Designing a minibinder against bacterioferritin

The target is bacterioferritin, a bacterial iron-storage protein, with the sequence: MKAKEGVLDILNNVLVSELTAVHQYLLHAALCKHWGYNRLHEHFSHLAQEEVSHSSGLIDHILYLGGAPEIDHLDEVAAGKKVSDLLEADLAFERDDADVLRDGIAHCTKVGDFTTRHRLEEMIVDTEEHIDWFETQLCTIKQVGLERYLAEQIHSEKP

The starting design is a minibinder of 83 residues: SSKIRKNLIKQFKSVLADIKSFDDDNEKPVRKLKIALKLLKNGDDDDLEKLVEKIVNKAEKDGSKFVGEFKLLLKLVKILKSS

The predicted pose of the binder on its target:
Amino acid sequence: MKAKEGVLDILNNVLVSELTAVHQYLLHAALCKHWGYNRLHEHFSHLAQEEVSHSSGLIDHILYLGGAPEIDHLDEVAAGKKVSDLLEADLAFERDDADVLRDGIAHCTKVGDFTTRHRLEEMIVDTEEHIDWFETQLCTIKQVGLERYLAEQIHSEKP
Amino acid sequence: SSKIRKNLIKQFKSVLADIKSFDDDNEKPVRKLKIALKLLKNGDDDDLEKLVEKIVNKAEKDGSKFVGEFKLLLKLVKILKSS
């Protein structure tokens, strides 16, 4: 299959973002585990797994369109001293990723690439779910305070 | 090819950093990935693919949390060999 104009560049830009997310969420999972917040550790580990699936699917689609994955760099992963710093950095990251996805969807619509558009639409659904979760965590921290929020994060979710 | 190899070296280093961020005992996969990184740098791409396939198979068998990253590395190694 042959890519339409600008599509491979969009896909490679999204791929860089999704691969950066894998490393960022694994770092945040490790920090939360080290701090003893097992519920957060499990959630960040799950997010990292989702970003691996996104990255794998993007690579396959780039190859399908006759391109090659071009990972010239990864963005620097955010680190912090406390959970709220991690959540704020992750929310900002996801919002930026959503903007890239929206621009990509608009371009795919313009050039008539509906299979790429479909993949980006599946990804933006996941990205919006991530944004909602991060916003909810930060809102909860604002309402109950960081220490009370963290007390609920020590134990894994009940079956 | 040279650009793909340079980027893949960075990916291997990033995966090694991810594993080391956890306090768990990950000595065996770290040792194997360091060997794989040397093979990658030397251009020994057939041996590299074989080693990374073994790393993936072991990670699947063990239920490793890093299996997804190892599979991504294997996918990228196969692309490198095809370039």

The site is mostly helical. On the target's helices, the nonpolar side chains of L19, V22, L26, V52 and I59 lie among polar and charged ones such as H23, K33, H41, S45 and D60. Beside them runs a target loop, from P69 to L74, which offers both side chains and backbone groups.

The binder meets this surface mainly with helices 1 and 4. From helix 1 of the starting design, K3 and N7 reach the target loop, while S14 and D18 lie against target H23. From helix 4, E69, L72, K75, L76 and I79 cover a stretch running from target L26 to target P69.

All structures here are generated by a model, and every effect on binding is a prediction drawn from them, with nothing measured. Each mutant carries one swap and is compared with the baseline, the best design so far, which at first is the starting design. Swaps always refer to binder residues.

Mutant 1. N7E makes predicted binding much weaker. In the baseline, N7 on helix 1 rests against target I71 and hydrogen-bonds to its backbone. With glutamate, the model finds no reliable way to place the binder. A plausible reason is that a carboxylate cannot donate a hydrogen bond as the amide can, and it also brings negative charge near target D72. The swap is dropped.

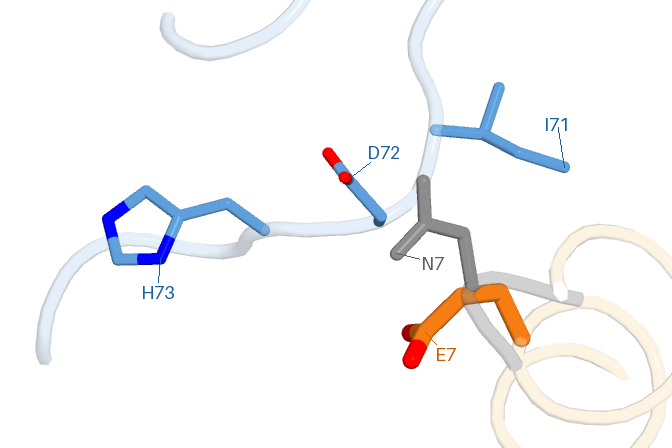
The N7E swap beside target I71, D72 and H73, with the old side chain in gray, the new one in orange and target residues in blue. The close-ups each come from a single predicted structure, whose polar contacts are dashed; only those that persist from model to model count as bonds in the text.

Mutant 2. Binding after I79G is predicted to be far worse than that of the baseline. I79, on helix 4, leans on target L63 and P69, whereas the glycine mutant has no dependable bound arrangement. Glycine removes the side chain entirely and also tends to destabilize helices, so this result alone cannot tell us that the full bulk of isoleucine is needed. The baseline keeps I79.

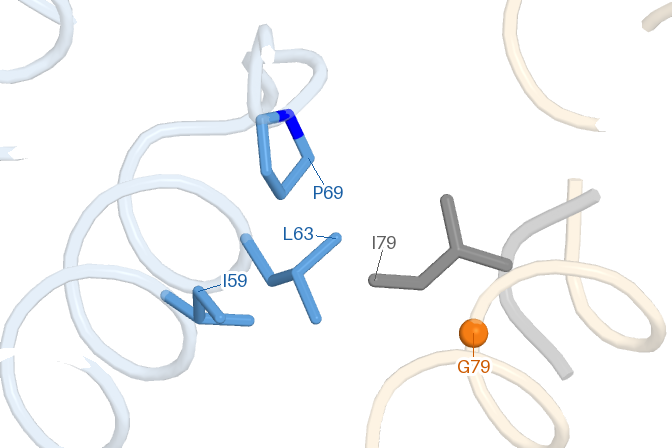
The I79G swap, with target I59, L63 and P69.

Mutant 3. Predicted affinity for the K65L mutant goes down. K65 sits in a binder loop, close to the like charge of target K33. Leucine removes that pairing and makes a nonpolar contact with target L26. Both changes look favorable on paper, so the contacts do not explain the loss. K65 stays.

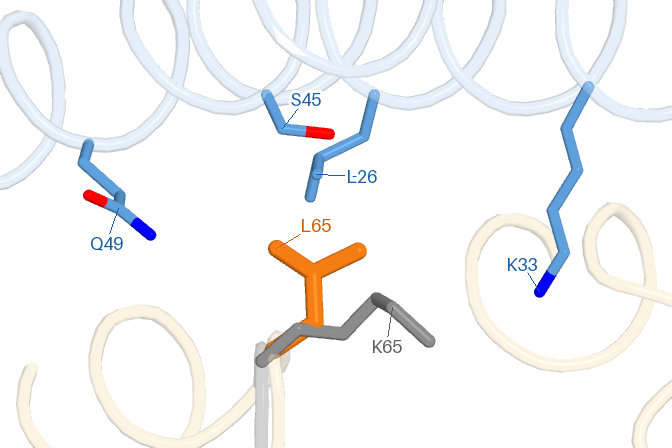
The K65L swap among target L26, K33, S45 and Q49.

Mutant 4. Against the baseline, N7T is predicted to give a far better binder. Threonine keeps both the backbone hydrogen bond and the packing that asparagine has with target I71, and it also touches target L74. The whole binder shifts: its K3 and I4 settle against target D72, and I4 against I71 too. In exchange, binder D18 loses its hold on target H23, and binder F22 leaves target L26. Threonine probably suits this loop because it offers a hydroxyl for the backbone and a methyl for the nonpolar neighbors in one short side chain. N7T is carried forward as the new baseline.

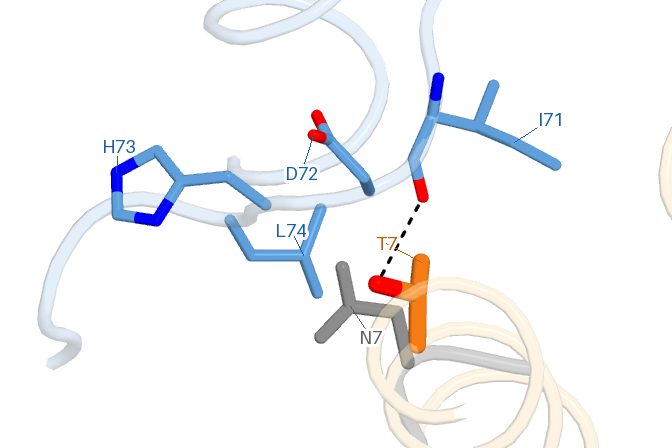
The N7T swap at target I71, D72, H73 and L74, with the old binder laid onto the new pose.

Mutant 5. L72M makes binding much weaker in the model. In the new baseline, L72 on helix 4 nestles among target L19, V22, V52 and S55. The methionine mutant cannot be placed with confidence. Methionine is also hydrophobic, but it is longer, unbranched and more flexible, which suggests that this patch is sensitive to shape. Leucine is retained.

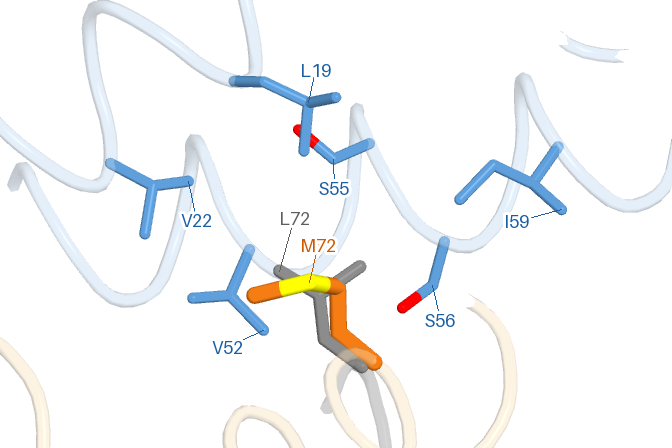
The L72M mutant laid onto the earlier design's pose, with target L19, V22, V52 and S55 among the residues shown.

Mutant 6. Computed binding after Q11R is far worse than that of the baseline. Q11, on helix 1, hydrogen-bonds to the backbone of target L19. Arginine instead lies against L19 and reaches the backbone of target I71 and H73. Meanwhile binder T7 gains contact with target D72 but loses its hydrogen bond to I71, and the bonds from binder K10 to target H23 and from binder S21 to target H41 also disappear. The long side chain seems to win its own bonds at the expense of more useful ones. The swap is rejected.

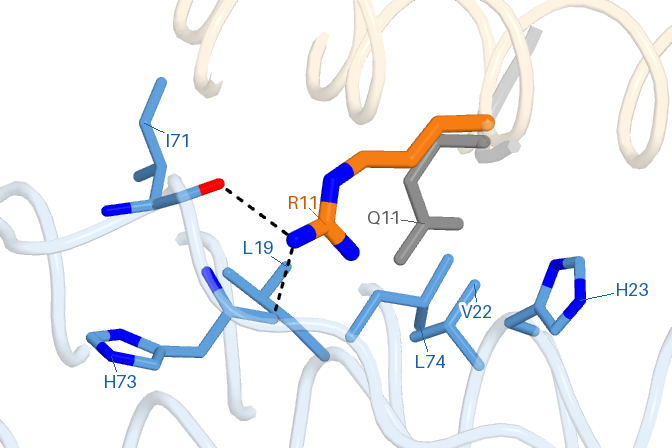
The Q11R swap, with target L19, H23, I71 and H73 among its neighbors.

Mutant 7. Predicted affinity for the E69I mutant stays about the same. E69 on helix 4 touches target L26, while isoleucine meets target Q49 and V52. Elsewhere, binder V15 picks up target L26, binder L72 loses target V22, and the hydrogen bond from binder S21 to target H41 goes. These gains and losses may simply cancel. The baseline keeps E69.

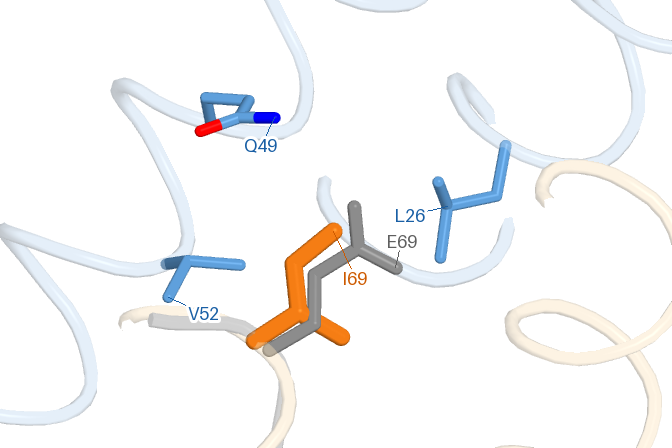
The E69I swap near target L26, Q49 and V52.

Mutant 8. Against the baseline, T7I is predicted to leave a far poorer binder. T7 hydrogen-bonds to the backbone of target I71 and fits against I71 and L74; with isoleucine, no trustworthy complex emerges. Both residues branch at the beta carbon, but isoleucine is larger and has no hydroxyl. The likely lesson is that nonpolar packing cannot stand in for a compact hydrogen-bonding group here. T7 remains.

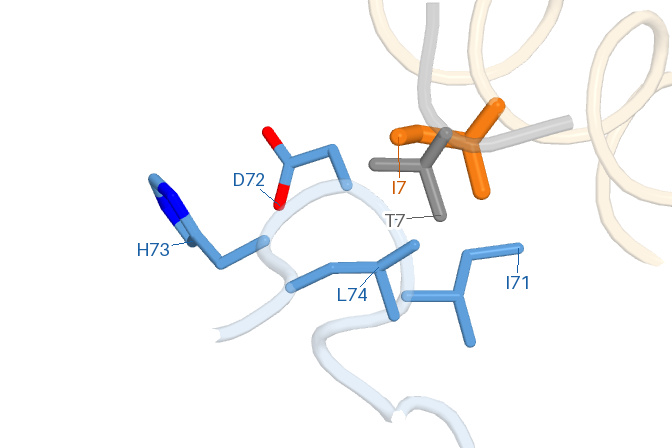
The T7I swap beside target I71, D72, H73 and L74.

Mutant 9. Q11I makes essentially no difference to predicted binding. Glutamine's hydrogen bond to the backbone of target L19 gives way to nonpolar contact with the same residue. That bond therefore looks replaceable, and the trouble with Q11R more probably comes from arginine's length or charge than from the loss of glutamine. The baseline is unchanged.

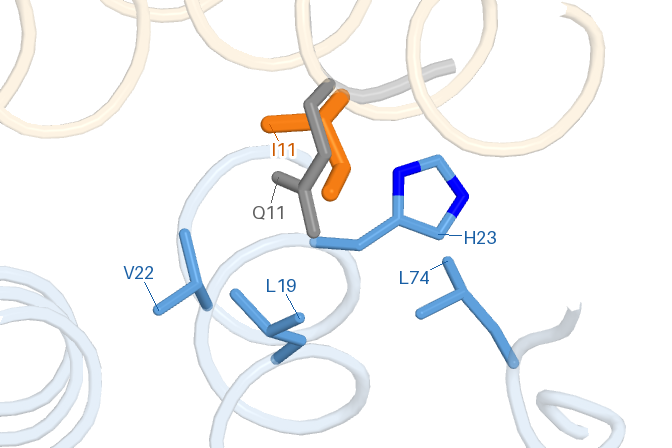
The Q11I swap, with target L19, V22, H23 and L74.

Mutant 10. Binding after L72R is expected to be far worse than that of the baseline. The swap removes the leucine that sits among target L19, V22, V52 and S55, and the binder's placement becomes uncertain. Burying a long, charged side chain in a largely nonpolar patch is presumably costly. Together with L72M, this points to a need for both hydrophobicity and fit, and L72 stays.

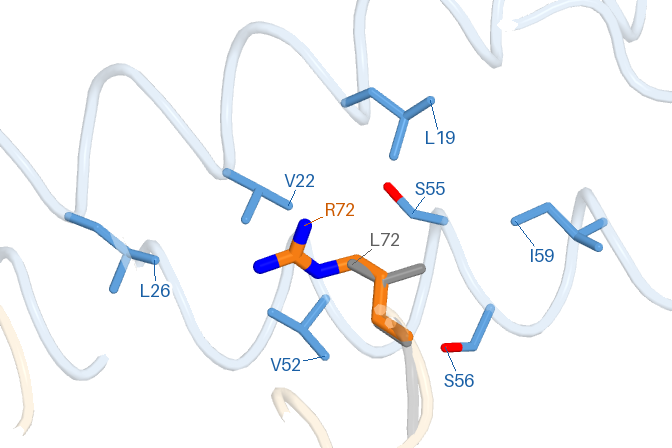
The L72R mutant laid onto the earlier design's pose, with target residues including L19, V22, V52 and S55.

Mutant 11. Predicted affinity for the L8Y mutant goes down sharply. L8 on helix 1 only grazes target I71, yet with tyrosine the model cannot settle on a complex. So slight a contact does not account for the loss. The ring may crowd the target loop or disturb the packing of the binder's own helices, but both ideas are conjecture. The swap is dropped.

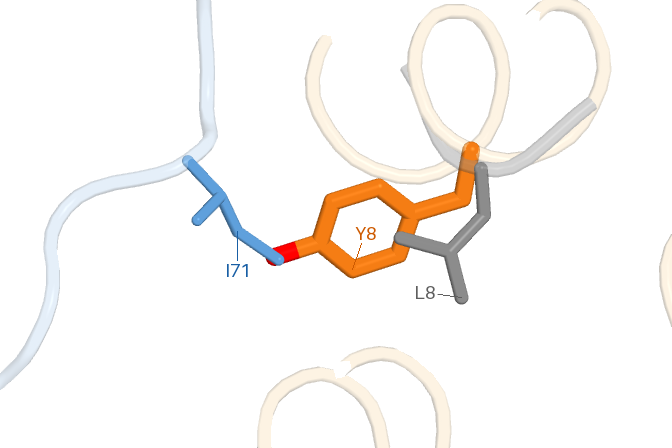
The L8Y mutant laid onto the earlier design's pose, next to target I71.

Mutant 12. Against the baseline, L76V is predicted to give a much poorer binder. L76 on helix 4 touches both target L19 and target I71, bridging the helical surface and the loop. The valine mutant yields no reliable binding geometry. Valine is shorter and less comfortable in a helix, so it may fail to span that gap or may loosen helix 4. The baseline keeps leucine.

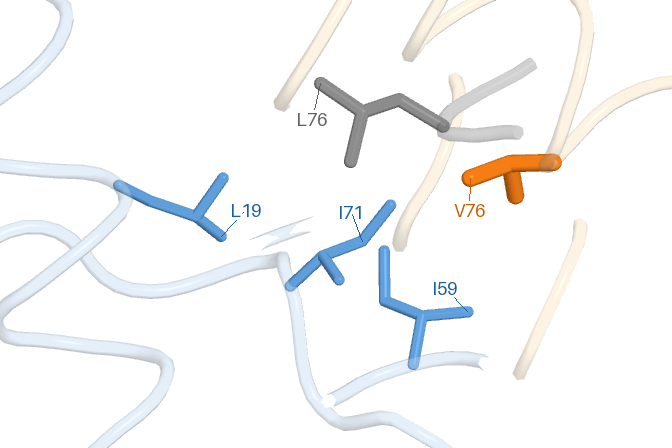
The L76V swap, with target L19, I59 and I71.

Mutant 13. S21E makes modelled binding much weaker. S21, at the end of helix 1, lies against target K33 and H41 and hydrogen-bonds to H41. One might expect glutamate to pair with K33, but the mutant has no convincing bound position. Since E69I loses the same hydrogen bond without clear harm, the added size or charge is the likelier cause. Serine stays.

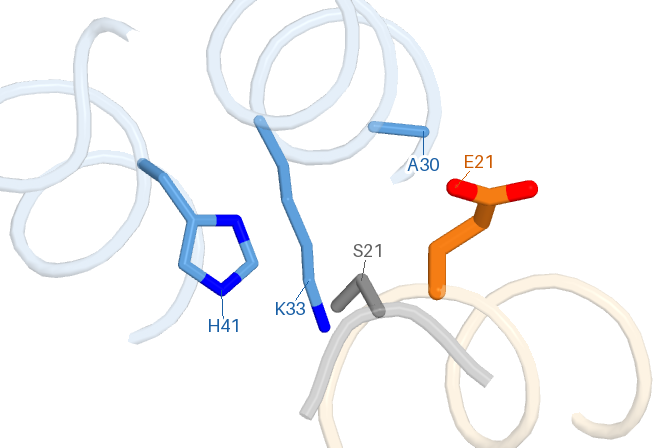
The S21E swap near target A30, K33 and H41.

Mutant 14. Predicted binding after G68Q is on par with that of the baseline. G68 on helix 4 is only just in reach of target V52, and glutamine merely brushes V52 and Q49. There appears to be room for a side chain here, though this one finds little to hold. The swap is not carried forward.

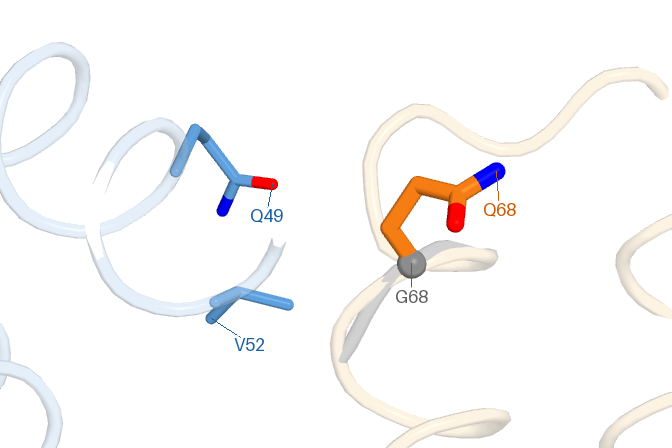
The G68Q swap beside target Q49 and V52.

Mutant 15. Predicted affinity for the T7K mutant goes down steeply. In place of threonine's backbone bond to target I71 and its fit against I71 and L74, there is no well-defined interface. Lysine can donate hydrogen bonds, but its charged amine sits at the end of a long chain and probably overshoots the nearby backbone. Threonine, now favored over asparagine, isoleucine and lysine, is retained.

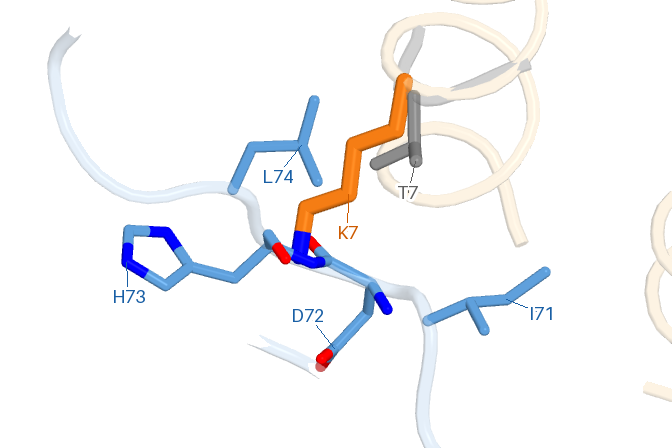
The T7K mutant laid onto the earlier design's pose, with target I71, D72, H73 and L74.

Mutant 16. Against the baseline, D18Y is predicted to give a better binder. Having lost target H23 in the shift that accompanies N7T, D18 on helix 1 touches only target L26. Tyrosine keeps that contact, extends to target A29 and S45, and hydrogen-bonds to S45. Its ring plausibly suits the nonpolar surface of L26 and A29 better than a carboxylate does, while its hydroxyl can serve a polar partner farther away. D18Y joins N7T in the new baseline.

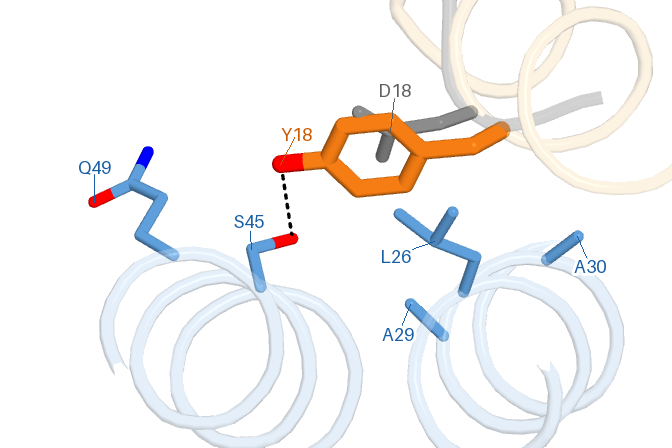
The D18Y swap among target L26, A29, A30, S45 and Q49.

Mutant 17. A17Y makes no real difference to computed binding. A17 on helix 1 scarcely reaches target L27 and A30, and tyrosine makes fuller contact with L27. Unlike its neighbor Y18, it gains no hydrogen bond, and perhaps it covers too little of the target to matter. The baseline keeps alanine.

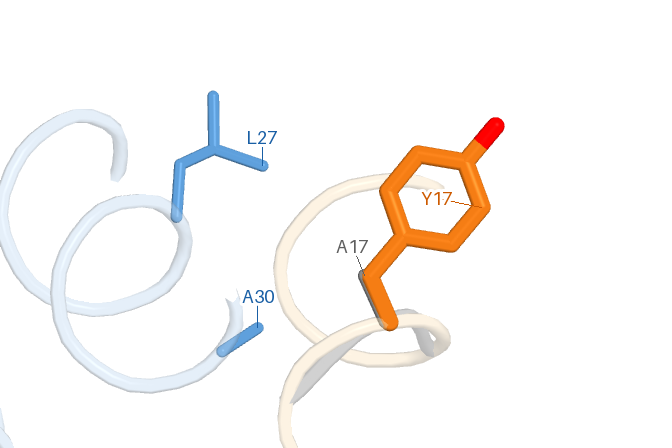
The A17Y swap, with target L27 and A30.

Mutant 18. Binding after I79A is predicted to be about on par with that of the baseline. I79 on helix 4 now contacts target I59, P69 and I71. Alanine keeps only P69, while binder L8 gains packing against target I71, which may compensate. The contrast with I79G suggests that a stable helix or a minimal side chain matters more here than bulk, although the two swaps are made on different baselines. I79 is kept.

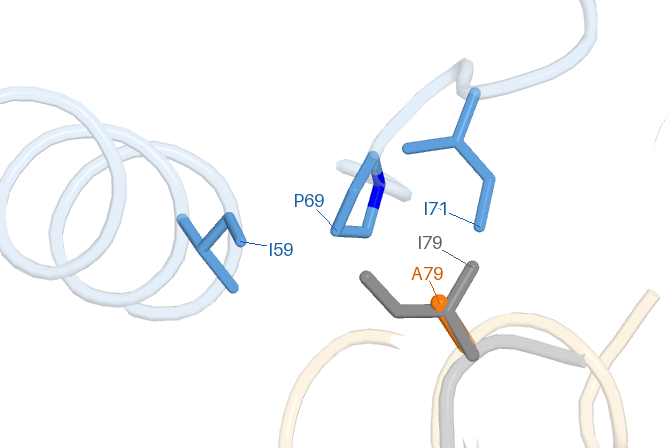
The I79A swap beside target I59, P69 and I71.

The best design overall carries N7T and D18Y. Its interface is modelled with confidence, and it is predicted to bind far better than the starting design. Its sequence is: SSKIRKTLIKQFKSVLAYIKSFDDDNEKPVRKLKIALKLLKNGDDDDLEKLVEKIVNKAEKDGSKFVGEFKLLLKLVKILKSS

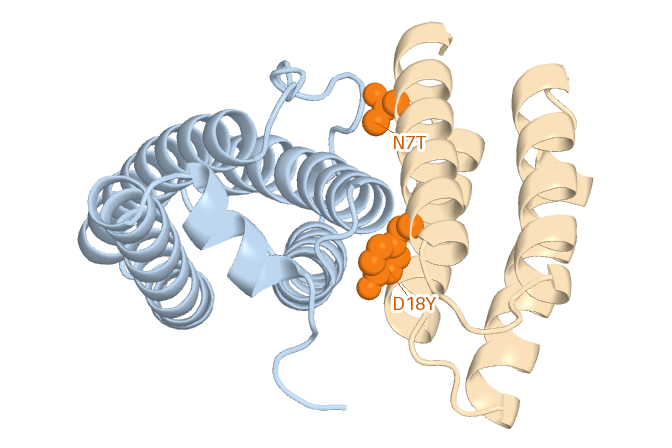
The whole final complex, with the target in pale blue, the binder in pale orange and the side chains that differ from the start, T7 and Y18, as orange spheres.

What does this target want from a binder? On helix 1, the predictions favor a short, neutral hydrogen-bonding residue at position 7. In the final design, threonine there bonds to the backbone of target I71 and H73 while fitting against I71 and L74. At binder position 18 they favor tyrosine over aspartate, covering target L26 and A29 and bonding to S45. At position 21 they favor keeping the small serine beside target H41. On helix 4 they favor leucine at both 72 and 76, the first against target L19, V22 and V52, the second between target L19 and I71.

The predictions are more relaxed elsewhere on the binder, accepting isoleucine at 11 or 69, tyrosine at 17, glutamine at 68 and alanine at 79, each without clear gain. They argue against the charged residues tried at 7, 11, 21 and 72, and against isoleucine at 7, tyrosine at 8, leucine at 65 and glycine at 79. Even methionine at 72 and valine at 76 are strongly disfavored, so the nonpolar part of this site appears to ask for a particular shape as well as a hydrophobic side chain.